User: The target is a cytosolic protein from Sporolactobacillaceae, possibly one domain of it.

Target sequence: MGMMSKLSAFFNSHVETSERNEDETLRTHYYKTTKDKLMDGIQSLIASEERFSLLDASKERGEISVNVVRGKKGFLVITVVNVRPFKTSVDISFTVEKGMNLGYGQKMIRQFYQRLDKEYTFVGVGINEQ

Starting nanobody, numbered sequentially along the chain: QVQLVESGGGLVQAGGSLKVSCAASGRNVDIPVMAWFRQAPGKEREFVSGIRRSGVTIYADSVKGRFTISRDNTKNTVSLQMDSLKPEDTAVYYCAAAVRPRGSNTPEGYFDYWGQGTQVTVSS

Computed backbone of the complex, before any changes:
Amino acid sequence: MGMMSKLSAFFNSHVETSERNEDETLRTHYYKTTKDKLMDGIQSLIASEERFSLLDASKERGEISVNVVRGKKGFLVITVVNVRPFKTSVDISFTVEKGMNLGYGQKMIRQFYQRLDKEYTFVGVGINEQ
Amino acid sequence: QVQLVESGGGLVQAGGSLKVSCAASGRNVDIPVMAWFRQAPGKEREFVSGIRRSGVTIYADSVKGRFTISRDNTKNTVSLQMDSLKPEDTAVYYCAAAVRPRGSNTPEGYFDYWGQGTQVTVSS
Repeated sequence: MGMMSKLSAFFNSHVETSERNEDETLRTHYYKTTKDKLMDGIQSLIASEERFSLLDASKERGEISVNVVRGKKGFLVITVVNVRPFKTSVDISFTVEKGMNLGYGQKMIRQFYQRLDKEYTFVGVGINEQ
Repeated sequence: QVQLVESGGGLVQAGGSLKVSCAASGRNVDIPVMAWFRQAPGKEREFVSGIRRSGVTIYADSVKGRFTISRDNTKNTVSLQMDSLKPEDTAVYYCAAAVRPRGSNTPEGYFDYWGQGTQVTVSS
């Protein structure tokens, strides 16, 4: 495999949210609720969609692992962290199984956040503090 | 504006080891990918290694098994531990950072910001 193919796969197969993400729509979302309630709600959301197949959920680690089995197939990881009483963060990453995201993973993450924002009291996103 | 400053270059005998480091400053933005490139005299700049914020790494075949890339997201630093050095590794080593997704026909085109480089010289 040539270097350009390796780099393309490295850069374009993976998308994630983060606290200070350059893309404002991919900044970490925070909710006024508990880790356990959020994790339960996220698992219900996963179960409600045929495109998702739950692989694992660990309340101890705050992690939910999901196969995306329709559309652009891939792997979702949702990380839930209680940062202080009733302030809980959700981070999401997606890695496409084959090929490139081409915006698909970003759109999926944004849609996931939109659903959580409607179900829970949204209290903010990460921001660039510069 | 993200500024990248490399350090740790020098002269080392073949078979030896050296660690180069790069510190990022300026804009307070998460850097999804940091990387090392190198350019030997009379040659084109080539990709050496890259690392995501998550810790996932990629290596050029010529350095795999000998070089180890690492990063500290708290300090916004990336390092390259270079072991079993060969004269062919002699080059100016450049730090690079990508803060936004993009496509490119060249390895360099994936990166937004570049350091000024640090010289590594491996003698026989």

All structures and binding outcomes here are predictions from a scored model of the interface, not measurements.

What does Y110R/F111I do?

Reply: The modelled interface improves, and this mutant becomes the baseline. Both original CDR3 aromatics rest against the target's Phe11. Arg110 keeps that contact and adds a hydrogen bond to the Phe11 backbone, while Ile111 only grazes the residue. Elsewhere, the binder's Phe47 trades target Met3 for Phe11, its Val99 meets target Glu22, and its Ser104 backbone bonds to target Asn12. Binder Asp61 loses its salt bridge to target Lys6. Neither mutation can be credited alone.

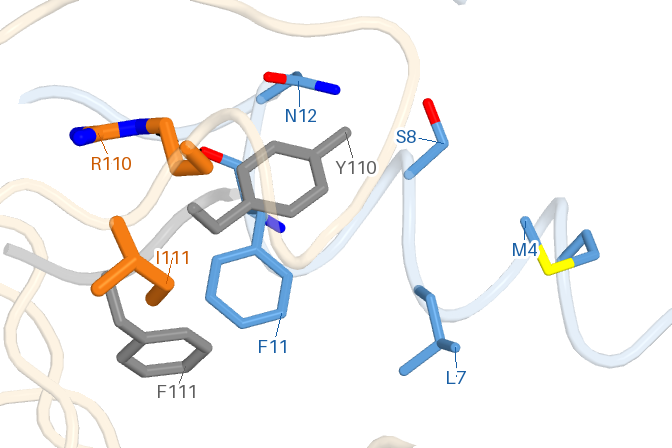
Y110R/F111I near target Leu7, Phe11 and Asn12, with old side chains gray, new ones orange and target residues blue. In every panel, a dashed line is a polar contact in that particular model; some don't hold up in repeat predictions, and the text doesn't count them.

User: What about R27H/V33P?

Reply: Computed binding goes down sharply, and the mutant has no reliable placement on the target. In the baseline's CDR1, Arg27 forms a salt bridge with target Glu22, and Val33 lies against target Phe10 and Phe11. Histidine is mostly uncharged and proline restricts the backbone, so either could be responsible.

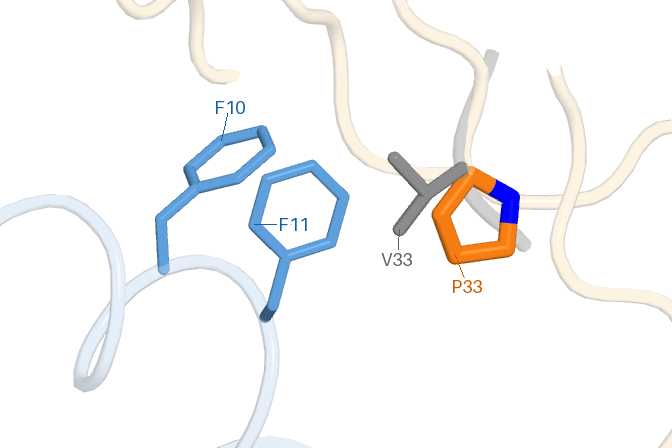
V33P overlaid on the baseline pose, with target Phe10 and Phe11.

User: How does I51L/N105V fare?

Reply: It is far inferior by the score, with no trustworthy pose. Ile51 in CDR2 only brushes target Phe10, and Asn105 in CDR3 only brushes target Met100. Such slight contacts do not explain the loss.

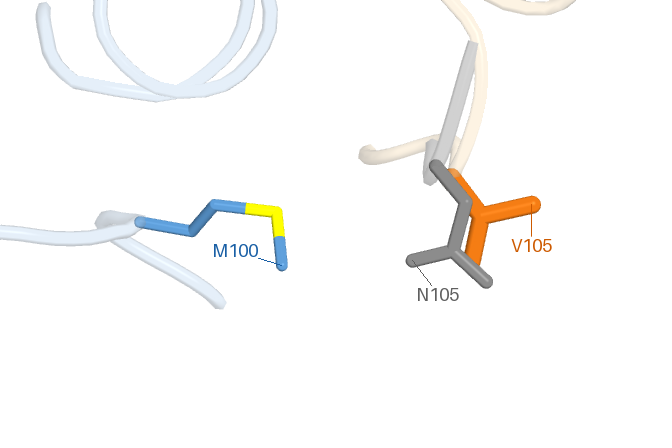
N105V beside target Met100.

User: And V29R/G103L?

Reply: The modelled interface deteriorates. In CDR3, Gly103 hardly reaches target Asn12, whereas leucine packs against target Met100 and Leu102. In CDR1, Val29 skims target Arg20 and Glu22, whereas arginine reaches target Ile127 but sits close to the target's own Arg27. Repulsion between those positive charges may outweigh the added packing.

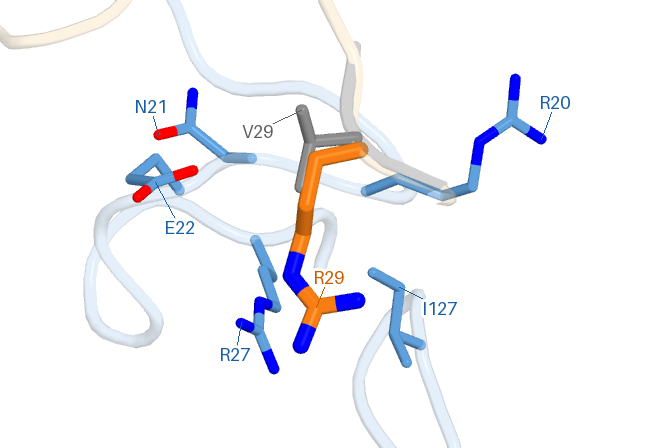
V29R among target Arg20, Glu22, Arg27 and Ile127.

User: What happens with I51L/R52I?

Reply: Computed binding goes down steeply, leaving the pose uncertain. The baseline's Arg52, in CDR2, hydrogen-bonds to the backbone of target Phe10 and lies against Phe10 and His14. An isoleucine side chain cannot make that bond, a plausible cause, though the change at the neighbouring Ile51 may contribute.

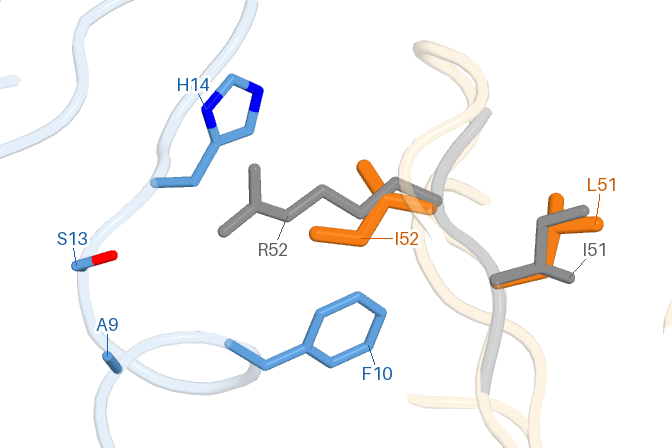
I51L/R52I overlaid on the baseline pose, with target Ala9, Phe10, Ser13 and His14.

User: What does G50E do?

Reply: The modelled interface deteriorates badly, and no dependable pose emerges. Gly50 in CDR2 sits at the edge of target Phe10. Glutamate probably brings too much bulk and an unpaired charge next to that hydrophobic ring.

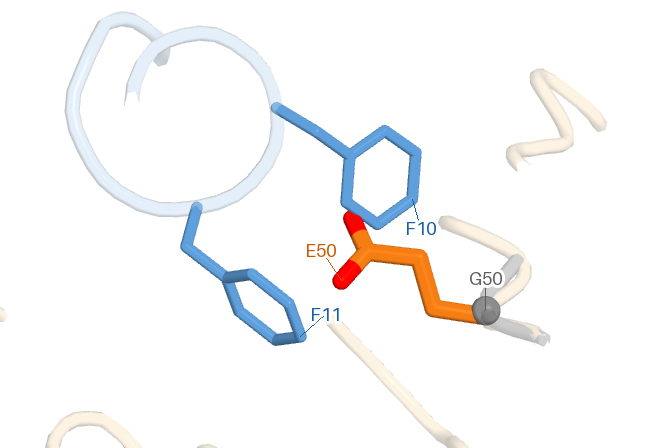
G50E overlaid on the baseline pose, with target Phe10 and Phe11.

User: How about S104M/P107D?

Reply: By the score it is far inferior, and it cannot be placed with confidence. In the baseline's CDR3, Ser104 bonds through its backbone to target Asn12, and Pro107 rests on target Leu7 and Phe11. Methionine could in principle keep a backbone bond, so aspartate against a nonpolar surface is the likelier problem, although neither mutation is isolated.

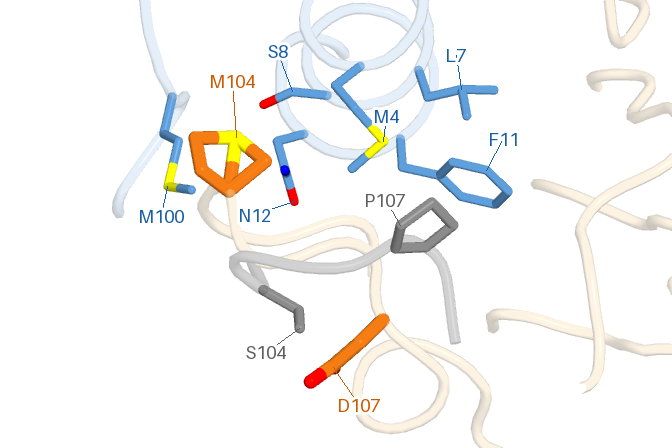
S104M/P107D overlaid on the baseline pose, with target Leu7, Phe11, Asn12 and Met100.

User: What comes of V99R/G103Y?

Reply: Computed binding goes down a long way, with no settled pose. In the baseline's CDR3, Val99 packs against target Glu22 and Gly103 scarcely meets target Asn12. Arginine might seem a good partner for glutamate, but both mutations add considerable bulk, and either might displace the loop.

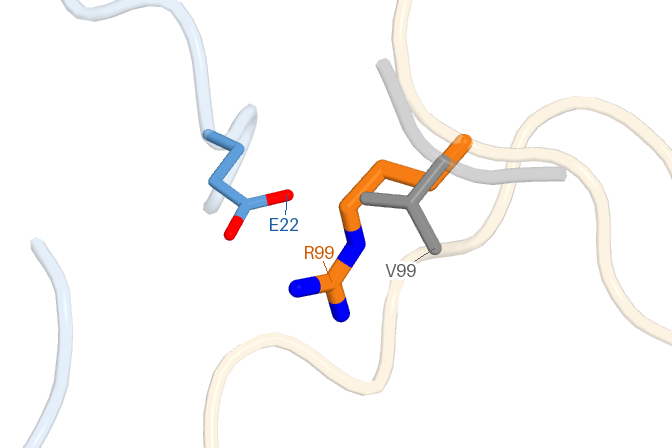
V99R beside target Glu22.

User: And R52F/N105D?

Reply: The modelled interface deteriorates severely, and the pose is unreliable. Phenylalanine cannot reproduce the hydrogen bond from binder Arg52 to the target's Phe10 backbone. Aspartate also adds a charge where binder Asn105 lightly touches target Met100, so the cause is ambiguous.

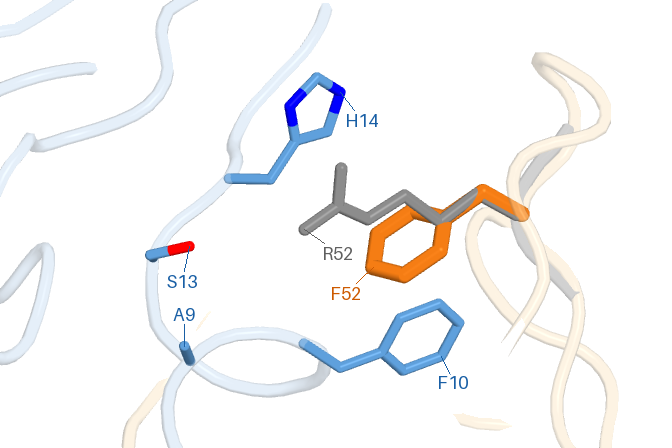
R52F overlaid on the baseline pose, with target Ala9, Phe10, Ser13 and His14.

User: What does R52F do alone?

Reply: It too is far inferior by the score and lacks a convincing pose, so this mutation is enough to cause a large loss. An aromatic ring might pack with target Phe10 and His14, but apparently cannot stand in for arginine's reach and hydrogen bonding.

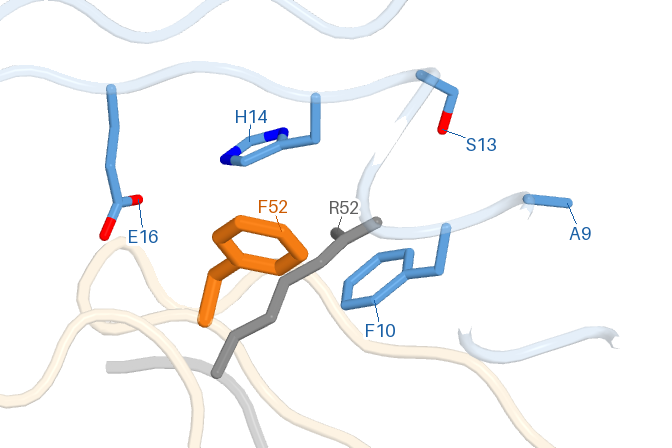
R52F near target Phe10, Ser13, His14 and Glu16.

User: How does T57M/P107I compare?

Reply: Computed binding stays about level, and the baseline is kept. Binder position 57, in CDR2, only grazes target Phe10 with either side chain. Ile107 preserves the proline's contacts with target Leu7 and Phe11 and adds Ser8. Set beside the aspartate mutant, this suggests that position 107 suits a nonpolar residue, not necessarily proline.

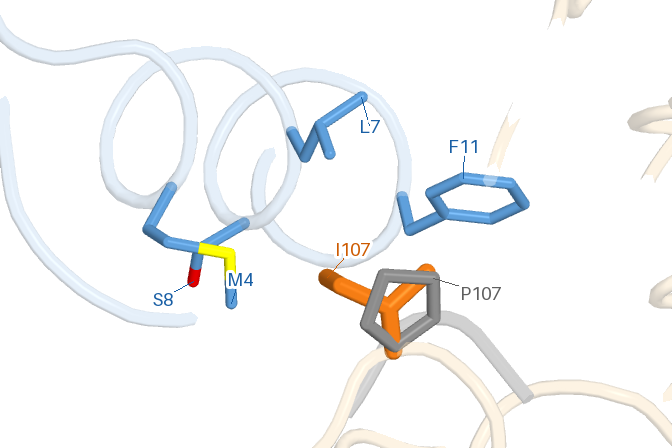
P107I with target Met4, Leu7, Ser8 and Phe11.

User: What about N28D/R53Y?

Reply: The modelled interface deteriorates greatly, and no firm pose remains. Asn28 in CDR1 hydrogen-bonds to and packs against target Arg20, while Arg53 in CDR2 forms a salt bridge with target Glu16. Aspartate could plausibly pair with Arg20, but tyrosine cannot keep the salt bridge. That makes R53Y the more obvious suspect, without proving it.

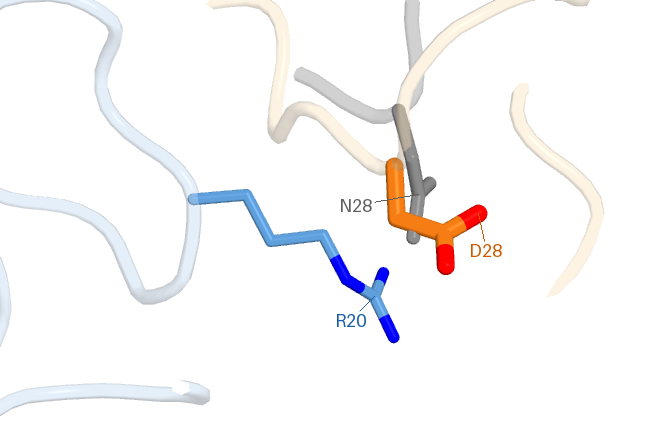
N28D beside target Arg20.

User: What does R110V do?

Reply: Computed binding goes up, and this mutant is the new baseline, with F111I retained. Valine gives up arginine's hydrogen bond to the target's Phe11 backbone but nestles against Leu7, Ser8 and Phe11. The binder's Pro32 now meets target Phe11, and its Ala35 and Phe37 meet target Leu7, although its Phe47 leaves Phe11. A compact hydrophobic side chain seems to let this target helix sit more snugly.

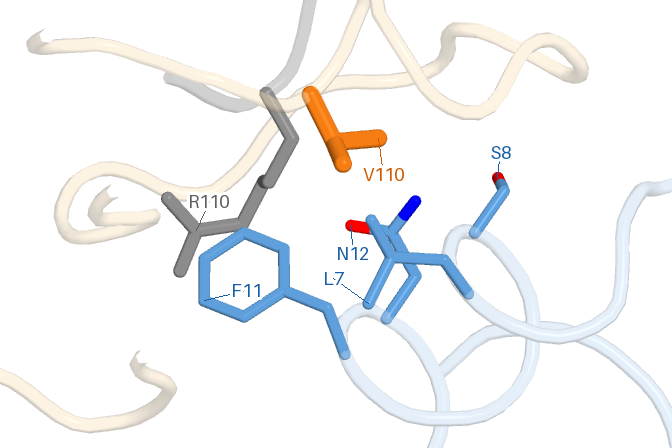
R110V with target Leu7, Ser8, Phe11 and Asn12.

User: How does R52S fare?

Reply: It is far inferior to the new baseline by the score, with no reliable placement. Serine can donate a hydrogen bond, but is probably too short to reach the target's Phe10 backbone or cover His14 as arginine does.

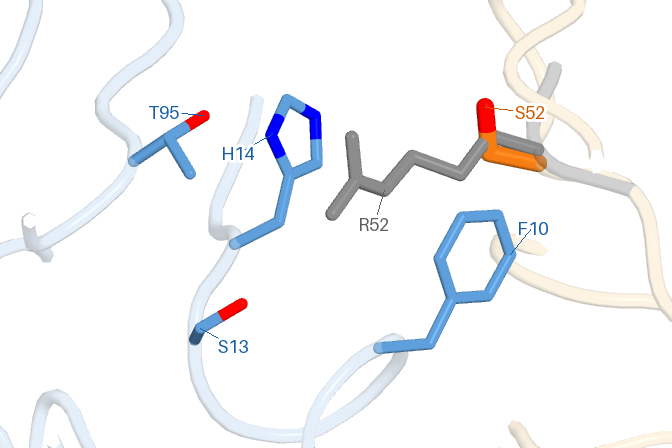
R52S overlaid on the baseline pose, with target Phe10, Ser13, His14 and Thr95.

User: And R52I by itself?

Reply: Computed binding goes down heavily even without I51L, and the pose is again uncertain. Isoleucine offers nonpolar surface to target Phe10 and His14, but its branched shape and lack of a side-chain donor likely make it a poor replacement for arginine.

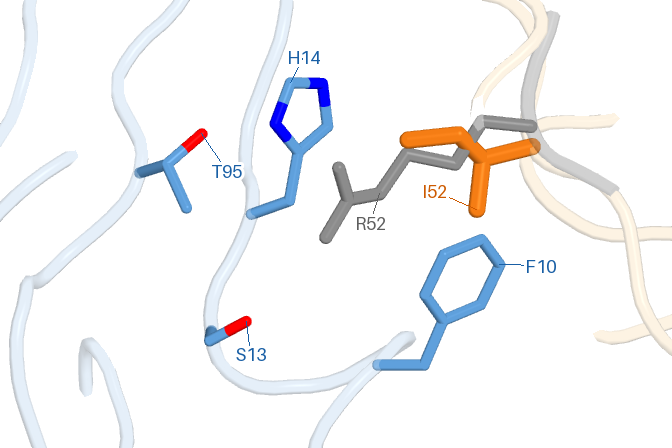
R52I overlaid on the baseline pose, with target Phe10, Ser13, His14 and Thr95.

User: What happens with V29I/G103Y?

Reply: The mutant is superior by the score, and both mutations join the baseline. Ile29 keeps the valine's packing against target Glu22, and Tyr103 leans on target Met100, which glycine hardly reaches. Binder Ala35 loses contact with target Leu7. The tyrosine's packing may explain the gain, though the mutations are not separated. Their success also points to the arginines as the trouble in V29R/G103L and V99R/G103Y, albeit on a different baseline.

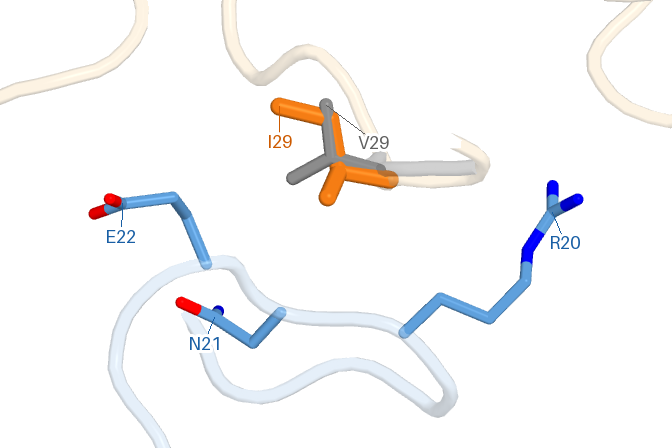
V29I near target Arg20, Asn21 and Glu22.

User: What about I58W/T106W?

Reply: The modelled interface deteriorates drastically, without a credible pose. Ile58 in CDR2 fits against target Lys6, Leu7 and Phe10, while Thr106 in CDR3 just skims target Ser8. Tryptophan may be too large at either site, particularly the already packed position 58.

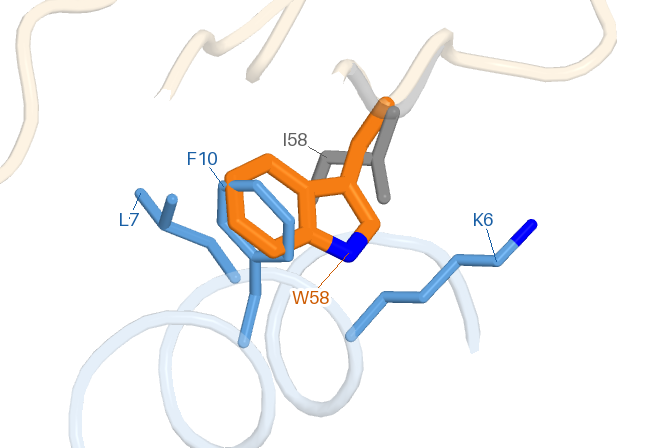
I58W overlaid on the baseline pose, with target Lys6, Leu7 and Phe10.

User: What does R52D do?

Reply: Computed binding goes down sharply, and the placement is unreliable. Aspartate is short, reverses the charge and cannot donate arginine's hydrogen bond to the target's Phe10 backbone. As with phenylalanine, serine and isoleucine, the likely problem is losing a long side chain tipped with a donor.

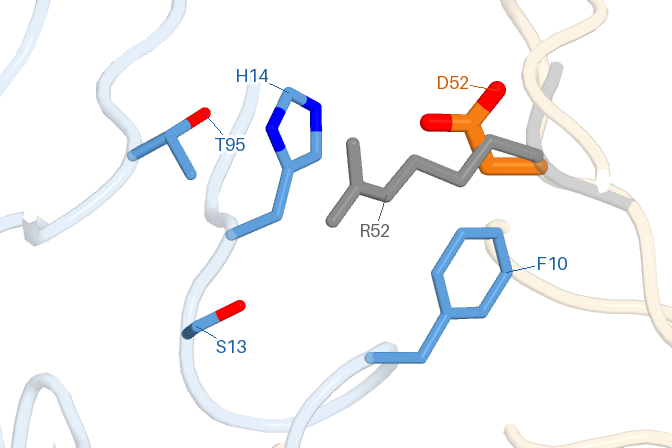
R52D overlaid on the baseline pose, with target Phe10, Ser13, His14 and Thr95.

User: Which design is best overall?

Reply: The baseline carrying V29I/G103Y/Y110V/F111I, which is far superior to the start by the score and has a confidently predicted interface.

Its sequence: QVQLVESGGGLVQAGGSLKVSCAASGRNIDIPVMAWFRQAPGKEREFVSGIRRSGVTIYADSVKGRFTISRDNTKNTVSLQMDSLKPEDTAVYYCAAAVRPRYSNTPEGVIDYWGQGTQVTVSS

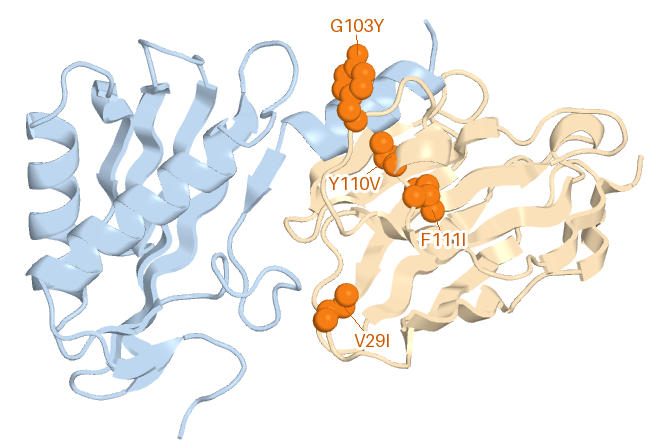
The whole final complex, with the target pale blue, the binder pale orange and side chains that differ from the start as orange spheres.

User: What does this target want from a binder?

Reply: The predictions favor close nonpolar packing around the target's helical Leu7, Phe10 and Phe11. The binder supplies it through Pro32, Val33, Val56, Ile58, Ala98, Pro107 and Val110, helped by framework Phe37 and Phe47. Valine is preferred to arginine at 110, and isoleucine appears acceptable at 107. Binder Tyr103 adds packing against target Met100, while the CDR3 backbone bonds to target Ser8 and Asn12.

The clearest preference is for arginine at binder position 52, bonding to the target's Phe10 backbone and lying against His14. Every replacement tried greatly lowers computed binding.

Along the target's charged stretch, the predictions favor complementary partners. Binder Arg53 pairs with target Glu16, binder Asn28 and Asp30 hold target Arg20, and binder Arg27 and Arg100 pair with target Glu22, which the binder's Ile29 and Val99 also pack against. Several of these roles rest on modelled contacts alone.

The predictions argue against glutamate at binder position 50. Less certainly, because the mutations come in pairs, they also disfavor aspartate at 107, arginine at 29 or 99, proline at 33, leucine at 51, tryptophan at 58 or 106, and giving up the salt bridges at 27 and 53.